A minibinder against a ubiquinol-cytochrome c chaperone domain-containing protein

The starting design is a 78-residue helical minibinder that lays its first and fourth helices across a mostly helical face of its target, a ubiquinol-cytochrome c chaperone domain-containing protein from Pseudomonadota.

Target sequence: MFSISKFFRSAPDPREARRPLWNAVVAAARAPHWYLAGQVPDTLDGRFDMVSLVLALVLHRIDDDPDQALAGVELTELFVADMDGQMRQIGFGDMVVGKQVGRMVGALGGRLGAYRAPDGSAALEEALVRNLWRGKAPPAEGLAHVMAAVAALRTGLAAIPVADLVVADRLPGEPA

Starting binder: MKKMSWEELKKLMVKVYKEGDEELFREFIKKVSEKLGLSEEEIEEMYNEIAKNFPEGSRDAILMFQVYLRAKYKKLEE

In silico complex, binder last:
């Protein structure tokens, strides 16, 4: 009973090439300064919101090179897969997880649009308050910290050729 | 009965994204319809639900739609 499909099933999913970058996105979103100086709530929601922000900035950079669009899709697939896996780990059923995937994709999509606002703009501030603090504006120093950190990350990403970014295992400003 | 793999559909979607071509988008919808056994109208309705989170004509909507489809129908592996 020899099946050729068993050999093909052992091949890695092509999106796994983006795993180092996905891990770097998660690590950047977990950096303490967001939650301390930035005063982002260190809750499940705040952690999801931070991952969504960092992911959005990286996807915007990848979008600068349309020839790398497949890598952006792969990175986003890893985001969805990891969130799906976390929900199953805490006991959600397949039906509940399926509905949550649609909500996560929609939420990321809204953030992708909103976070295209320029550094230092009122529009970006409004997007961050809405999506990172869920409408509960932080003290001014927390917002200023996050605005500066976003600008710094955008600047650092702009300095990396997209072809190098899509195979990276660190984001700008990340400790090794 | 002709079905594209998810990897082939992903490549077609990337082409739609890069070119912004409405005819290619219609071909993508048709191929998804054939793969999932859903009407083209049903597939477009799903796209419109995703697309409302983006500015009109946004290429991001196209990319997110493919991610959504694969995640929602992942048990249809081929």
């Amino acid at each position: 009973m020899f099946s050729i499909s068993k050999f093909f099933r052992s091949a890695p999913d092509p999106r796994e090439a983006r795993r180092p970058l996905w891990n770097a996105v998660v690590a950047a979103a977990r950096a303490p300064h967001w939650y301390l100086a930035g005063q982002v709530p260190d809750t499940l929601d705040g952690r999801f919101d931070m991952v969504s922000l960092v992911l959005a900035l990286v996807l915007h950079r990848i979008d600068d090179d349309p020839d790398q669009a497949l890598a952006g899709v792969e990175l986003t697939e890893l985001f969805v897969a990891d969130m799906d896996g976390q929900m199953r780990q805490i006991g959600f059923g397949d039906m509940v997880v399926g509905k949550q995937v649609g909500r996560m994709v929609g939420a990321l999509g809204g953030r992708l649009g909103a976070y295209r606002a320029p550094d230092g703009s009122a529009a970006l501030e409004e997007a961050l308050v809405r999506n990172l603090w869920r409408g509960k504006a932080p003290p001014a120093e927390g917002l200023a910290h996050v605005m500066a950190a976003v600008a710094a990350l955008r600047t650092g990403l702009a300095a990396i050729p997209v072809a190098d970014l899509v195979v990276a295992d660190r984001l700008p400003g990340e400790p090794a | 009965m002709k079905k594209m793999s998810w990897e082939e559909l992903k490549k077609l979607m990337v082409k739609v994204y890069k070119e912004g071509d409405e005819e290619l988008f219609r071909e993508f919808i048709k191929k998804v319809s054939e793969k999932l056994g859903l009407s083209e109208e049903e597939i477009e309705e799903m796209y419109n639900e995703i697309a409302k989170n983006f500015p009109e004509g946004s290429r991001d909507a196209i990319l997110m739609f493919q991610v959504y489809l694969r995640a929602k129908y992942k048990k249809l592996e081929e």

The binder's helix 1 covers target Pro66, Ala69, Leu70 and Val73. Helix 4 crosses target Thr76, Glu77 and Val80, while the end of helix 3 and the following loop rest on the target's glycine-rich helix around Gly106. All structures and effects here are computed predictions, and none has been confirmed by experiment.

Met64Gly with Gln66Tyr is expected to improve binding greatly. Both lie in helix 4. Gly64 gives up the methionine's contacts with target Thr76 and Leu112, while Tyr66 settles on target Val73, which the glutamine only grazed. Binder Phe54 and Asp60 now reach target Val105 and Leu112, so removing bulk may let the surfaces close up. This mutant becomes the parent sequence.

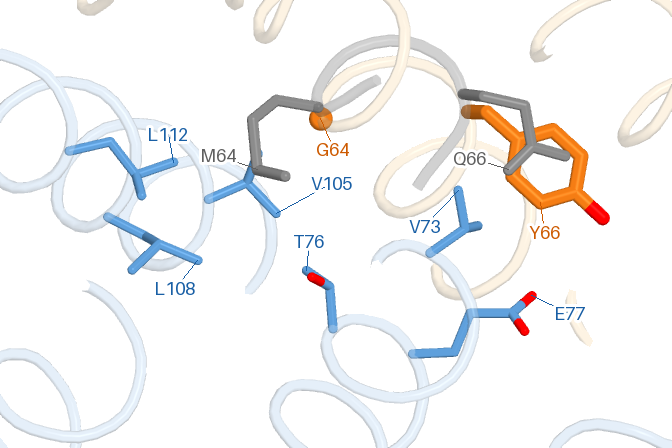
Met64Gly and Gln66Tyr, old side chains gray and new ones orange, with target residues including Val73, Thr76, Val105 and Leu112 in blue. Each close-up shows one of several predicted models, with close polar atoms joined by dashes; the text follows the consensus of the predictions, so the two can differ.

If Ile62Val and Tyr66Gln are engineered into this binder, the target is predicted to find it a far looser partner. Position 62 makes no stable target contact either way, so the likelier cause is losing the ring that covers target Val73. The parent sequence stays.

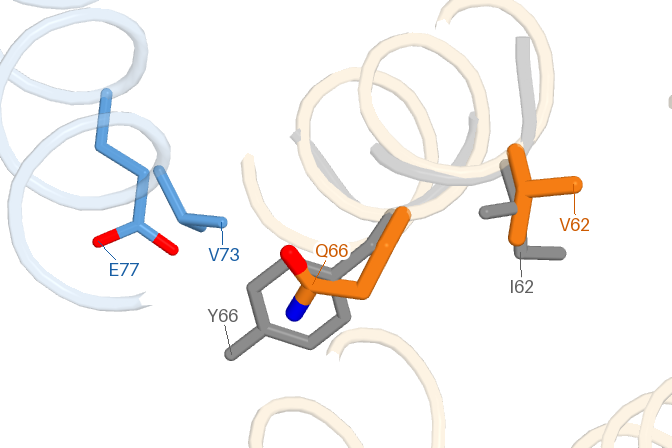
Tyr66Gln and Ile62Val, with target Val73 and Glu77.

Ile50Val with Val67Met may render the binder much less potent than the parent sequence in predicted binding. Val50 in helix 3 loses a faint touch on target Gly102 and Val105. Met67 keeps the valine's partners and adds target Val73 and Val105, but binder Tyr17 and Tyr68 lose packing, suggesting that the longer side chain crowds the interface. Neither mutation is kept.

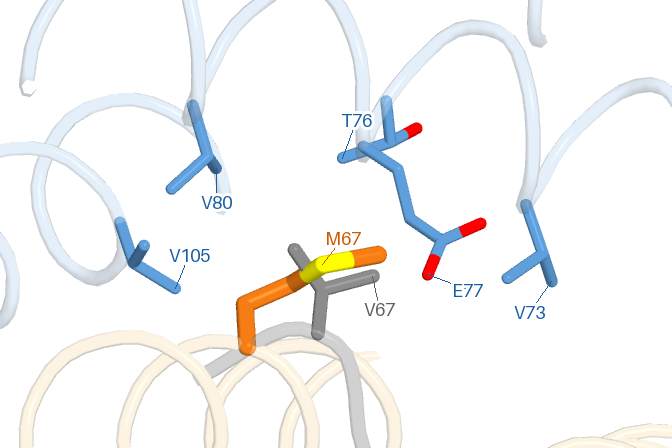
Val67Met among target Val73, Thr76, Glu77, Val80 and Val105.

Lys10Ala with Asp60Ala seems to diminish modelled affinity sharply. In helix 1, Lys10 lies along target Leu70 and Val73 and forms a salt bridge with target Glu77, roles that alanine cannot fill. Ala60 touches target Gly109 in place of Leu112, and the whole binder shifts. The mutant is dropped.

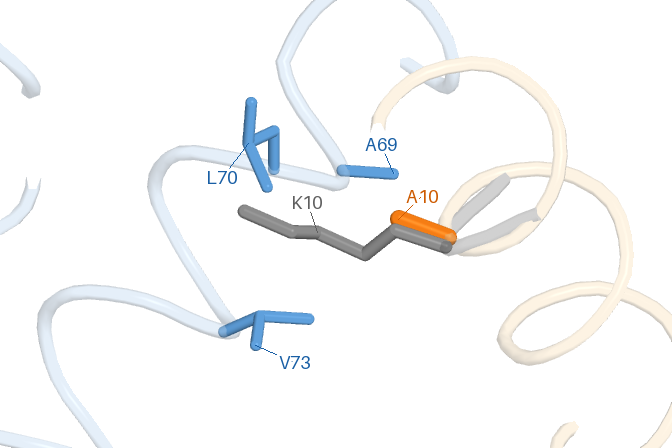
Lys10Ala near target Ala69, Leu70 and Val73, with the old binder overlaid on the new pose.

With Phe54Ser and Leu63Phe, the binder is predicted to bind much less avidly. The loop's Phe54 covers target Val105 and Gly109, whereas serine merely brushes Gly109, and neighboring Asn53 loses its hold on target Gly106 and Gly110. Phe63 adds target Ala69 to its Val73 contact, but that does not save the pair.

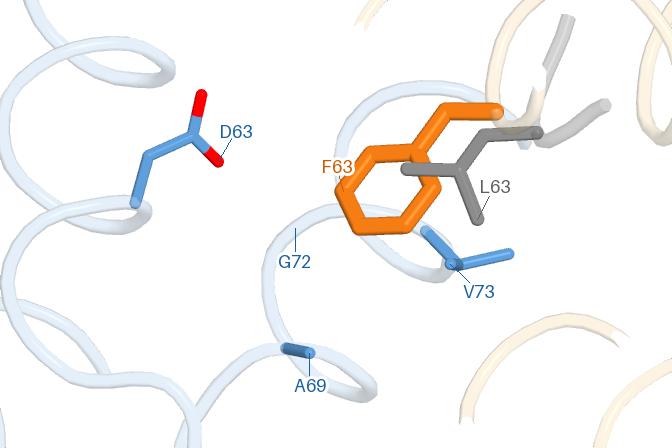
Leu63Phe beside target Asp63, Ala69, Gly72 and Val73.

Leu63Val with Gly64Val is expected to weaken binding greatly. Val63 still meets target Val73 and Val64 rests on target Val105, but binder Phe54 and Asp60 lose the contacts they gained in the first mutant. A branched side chain at 64 may prop the surfaces apart again. Both mutations are discarded.

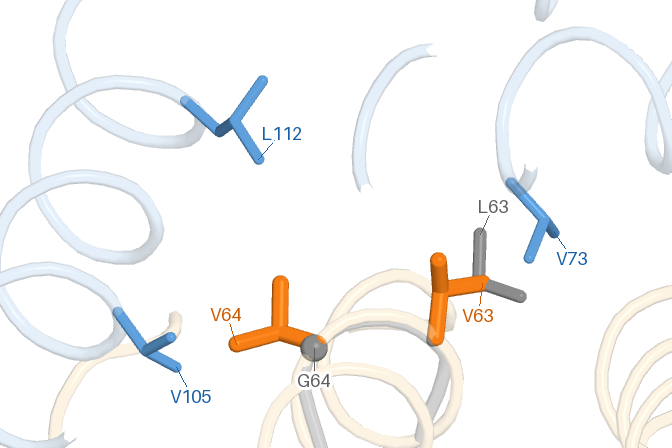
Leu63Val and Gly64Val, with target Val73, Val105 and Leu112.

If Asn53Tyr and Tyr68Met are introduced, the target is predicted to find the binder a looser partner. Tyr53 keeps the contact with target Gly106 and the backbone hydrogen bond to Gly110. Met68 leaves target Val101 and Gly102 for Val105, perhaps displacing binder Phe54, which loses that contact. The parent sequence stands.

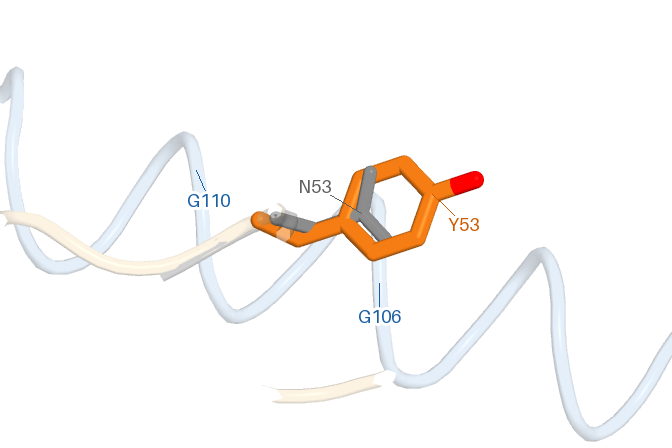
Asn53Tyr beside target Gly106 and Gly110.

Arg70Gly with Lys74Asp may make the binder less potent in computed binding. Arg70 only grazes target Glu77 in the parent sequence, though glycine could also loosen helix 4. Reversing the charge at 74 removes a salt bridge to target Asp84 without forming one to nearby Arg88. The pair is not carried forward.

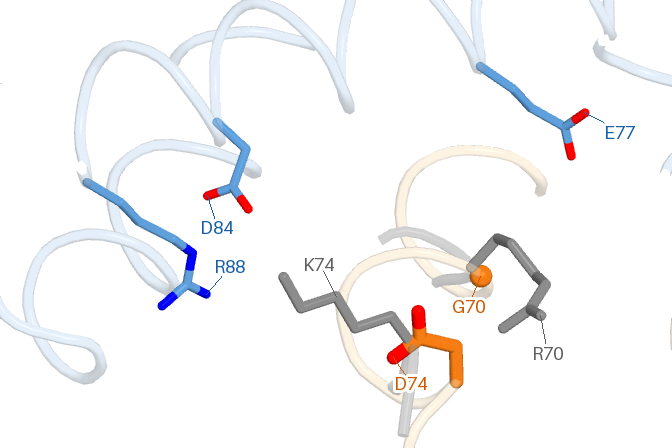
Lys74Asp and Arg70Gly, with target Glu77, Asp84 and Arg88.

Phe54Asn with Tyr66Glu seems to cut predicted affinity steeply. Asn54 hydrogen bonds to the backbone of target Gly110 but loses Val105. Glu66 gives up target Val73 and brings a negative charge close to target Glu77, which probably repels it. The binder shifts position, and the mutant is set aside.

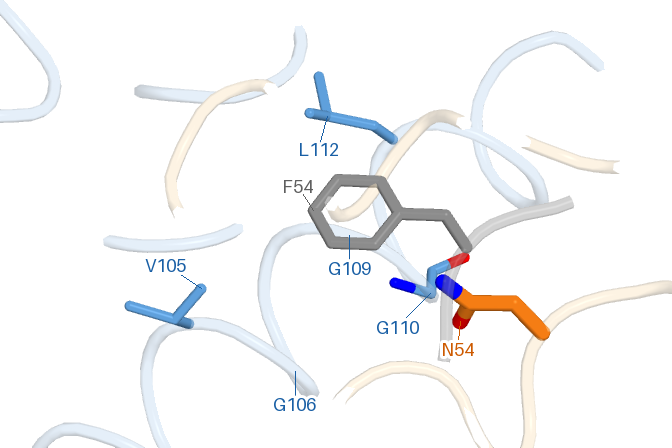
Phe54Asn near target Val105, Gly106, Gly109, Gly110 and Leu112.

With Asn53His and Asp60Lys, the binder is predicted to bind more avidly. His53 keeps the asparagine's contacts. At position 60, early in helix 4, an acid facing target Asp63 becomes a lysine that forms a salt bridge with it. That switch is the likelier source of the gain, although binder Tyr17 loses its hydrogen bond to the same aspartate. Both mutations enter the parent sequence.

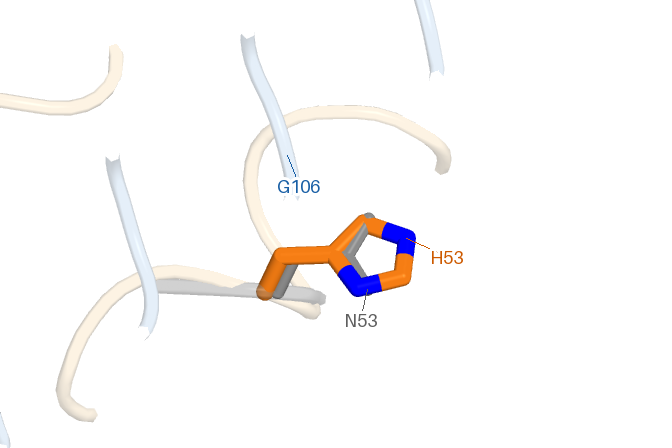
Asn53His beside target Gly106.

Leu36Tyr with Glu56Pro is expected to weaken binding. Neither position, in helix 2 and the loop before helix 4 respectively, holds a target contact. Binder Glu7 leaves target Pro14 and binder Tyr17 regains its hydrogen bond, but the contacts do not clearly explain the decline. Neither is kept.

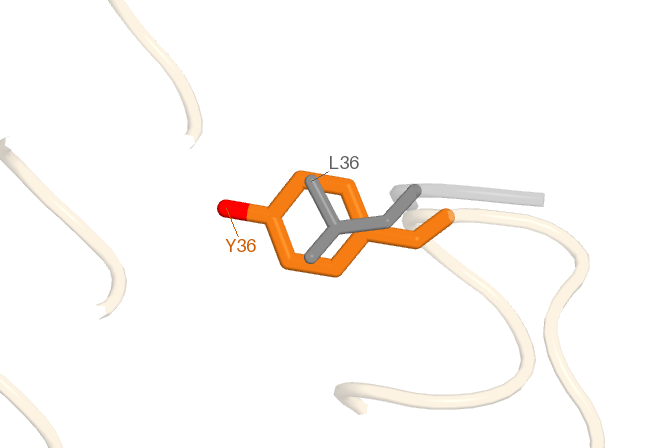
Leu36Tyr, with no target residue near enough to draw.

If Lys18Tyr and Gly64Phe are built in, the target is predicted to find the binder a much looser partner. Tyr18 trades a salt bridge with target Asp67 for a hydrogen bond to the Pro66 backbone and contact with Ala69. Phe64 reaches target Thr76, Val105, Leu108, Gly109 and Leu112, yet binder His53, Phe54 and Pro55 all lose contacts, as though the ring lifts the loop away. The mutant is rejected.

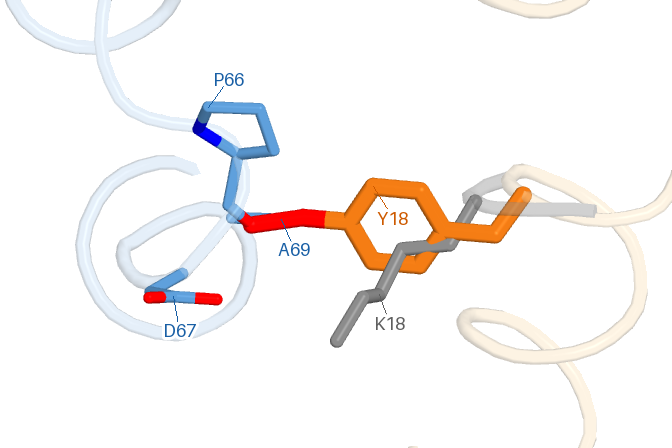
Lys18Tyr beside target Pro66, Asp67 and Ala69.

Glu56Pro with Ala61Thr may leave the binder about as potent as the parent sequence in modelled binding. Neither position engages the target before or after, and the pair is not adopted. Since Pro56 is tolerated here, Leu36Tyr is the likelier cause of the earlier decline.

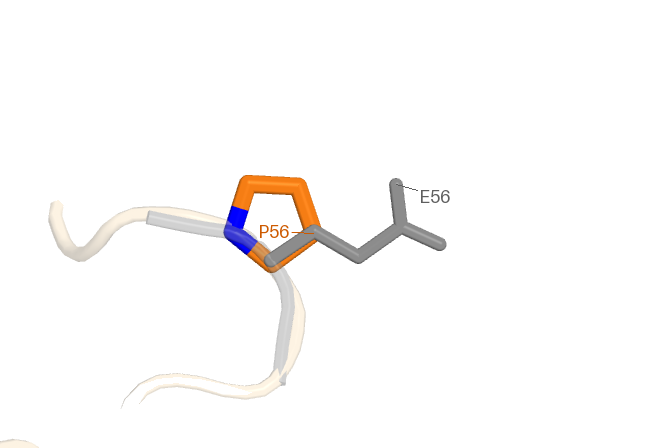
Glu56Pro, with no target residue near enough to draw.

Met13Ala, Val32Ala and Ile43Val together seem to enhance predicted affinity. Ala13 gives up contact with target Val73, and the other two positions lie off the interface. Binder Val14 gains target Ala69, binder Tyr66 gains target Glu77, and binder Tyr17 again bonds to target Asp63. A trimmer binder may seat better, though no single mutation can be credited. This becomes the parent sequence.

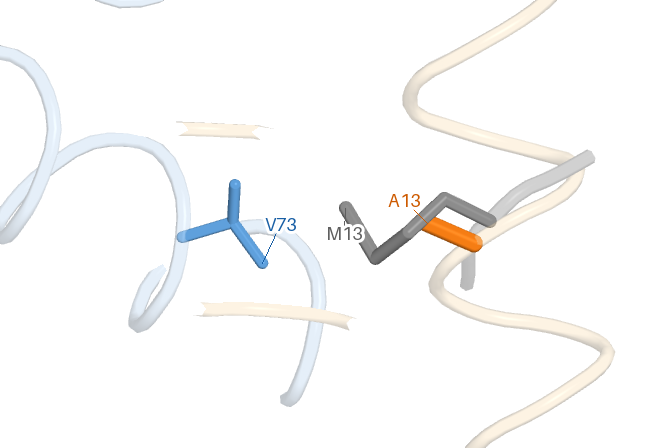
Met13Ala beside target Val73.

With Phe54Tyr and Tyr66Arg, the binder is predicted to bind much as before. Tyr54 keeps target Gly109 but loses Val105, while Arg66 exchanges packing on target Val73 and Glu77 for a salt bridge to Glu77. Gains and losses may cancel, and the parent sequence is retained.

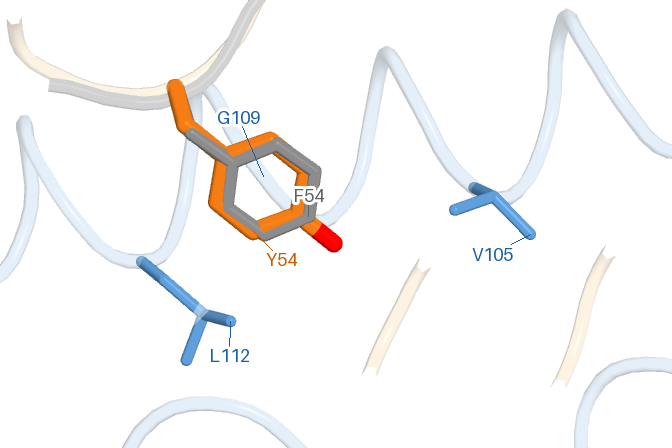
Phe54Tyr near target Val105, Gly109 and Leu112.

Ile50Glu, Leu63Met and Gly64Leu are together expected to weaken binding. Met63 still rests on target Val73, but Glu50 brings a charge near the nonpolar target Val105, and Leu64 adds bulk while only skimming the target around Leu108. Binder Tyr17 loses its bond to target Asp63, and binder Tyr68 leaves target Val101. None is kept.

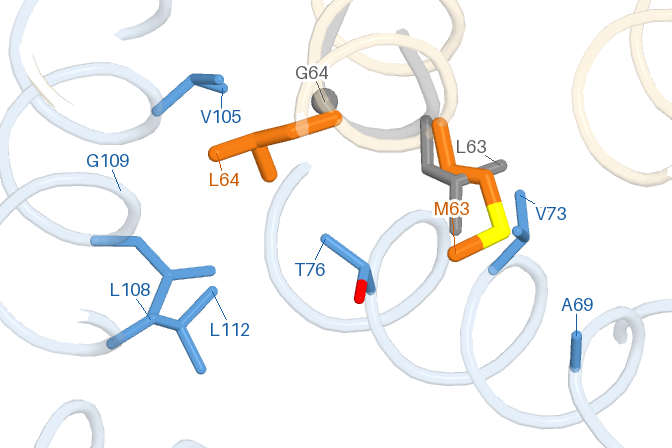
Gly64Leu and Leu63Met, with target residues including Val73, Thr76, Val105 and Leu108.

If His53Glu and Val67Ile are engineered in, the target is predicted to find the binder a looser partner. Glu53 preserves the histidine's contacts. Ile67 swaps target Glu77 for Val73, and binder Lys60 packs less closely on target Asp63. As with methionine, a residue larger than valine may fit poorly at 67. The pair is dropped.

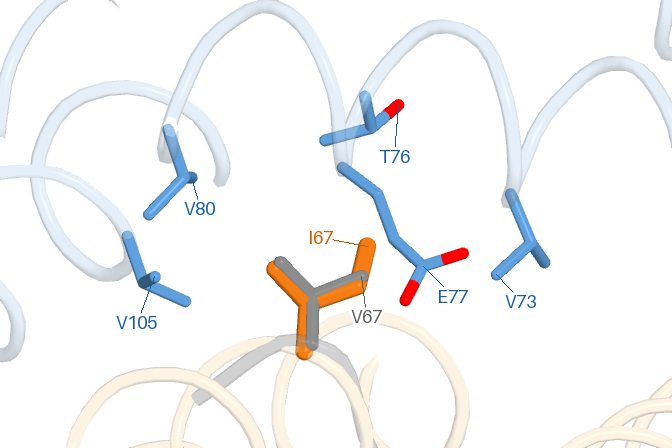
Val67Ile among target Val73, Thr76, Glu77, Val80 and Val105.

His53Lys with Pro55Gly may leave the binder about equally potent in predicted binding. Lys53 retains target Gly106 and the bond to Gly110, which uses only backbone atoms. Gly55 loses target Gly113, while binder Ile50 settles on target Val105, perhaps compensating. The parent sequence is unchanged.

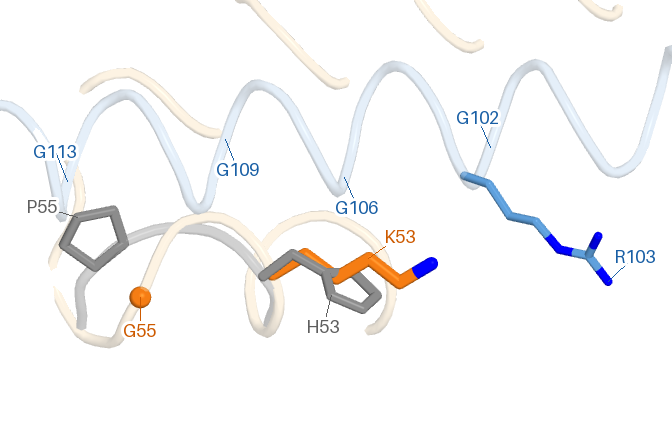
His53Lys and Pro55Gly, with target Gly102, Arg103, Gly106, Gly109 and Gly113.

The best design carries Met13Ala, Val32Ala, Ile43Val, Asn53His, Asp60Lys, Met64Gly and Gln66Tyr. Its interface is modelled with confidence, and it is predicted to bind far better than the starting design.

Final binder: MKKMSWEELKKLAVKVYKEGDEELFREFIKKASEKLGLSEEEVEEMYNEIAKHFPEGSRKAILGFYVYLRAKYKKLEE

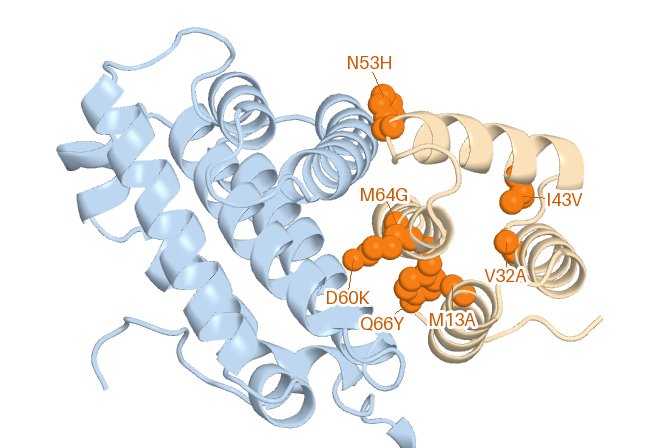
The final complex, target pale blue and binder pale orange, with side chains that differ from the start as orange spheres.

The predictions favor a binder whose helix 4 lies close against the target, although the mutations come in groups and each positional preference is an inference. That helix does best with glycine at 64, leucine at 63 on target Val73, valine at 67 against target Thr76 and Val80, and tyrosine at 68 on target Val101 and Gly102. Binder position 66 suits tyrosine, or possibly arginine paired with target Glu77. Over the target's glycine-rich helix, binder position 54 prefers an aromatic ring, while 53 keeps its backbone bond with varied side chains.

The predictions also favor binder lysines at 10, 18, 60 and 74, facing target Glu77, Asp67, Asp63 and Asp84 respectively. They disfavor acids near those target carboxylates, small polar residues at binder position 54, and extra bulk at 64 or 67, even when the larger side chain touches more of the target.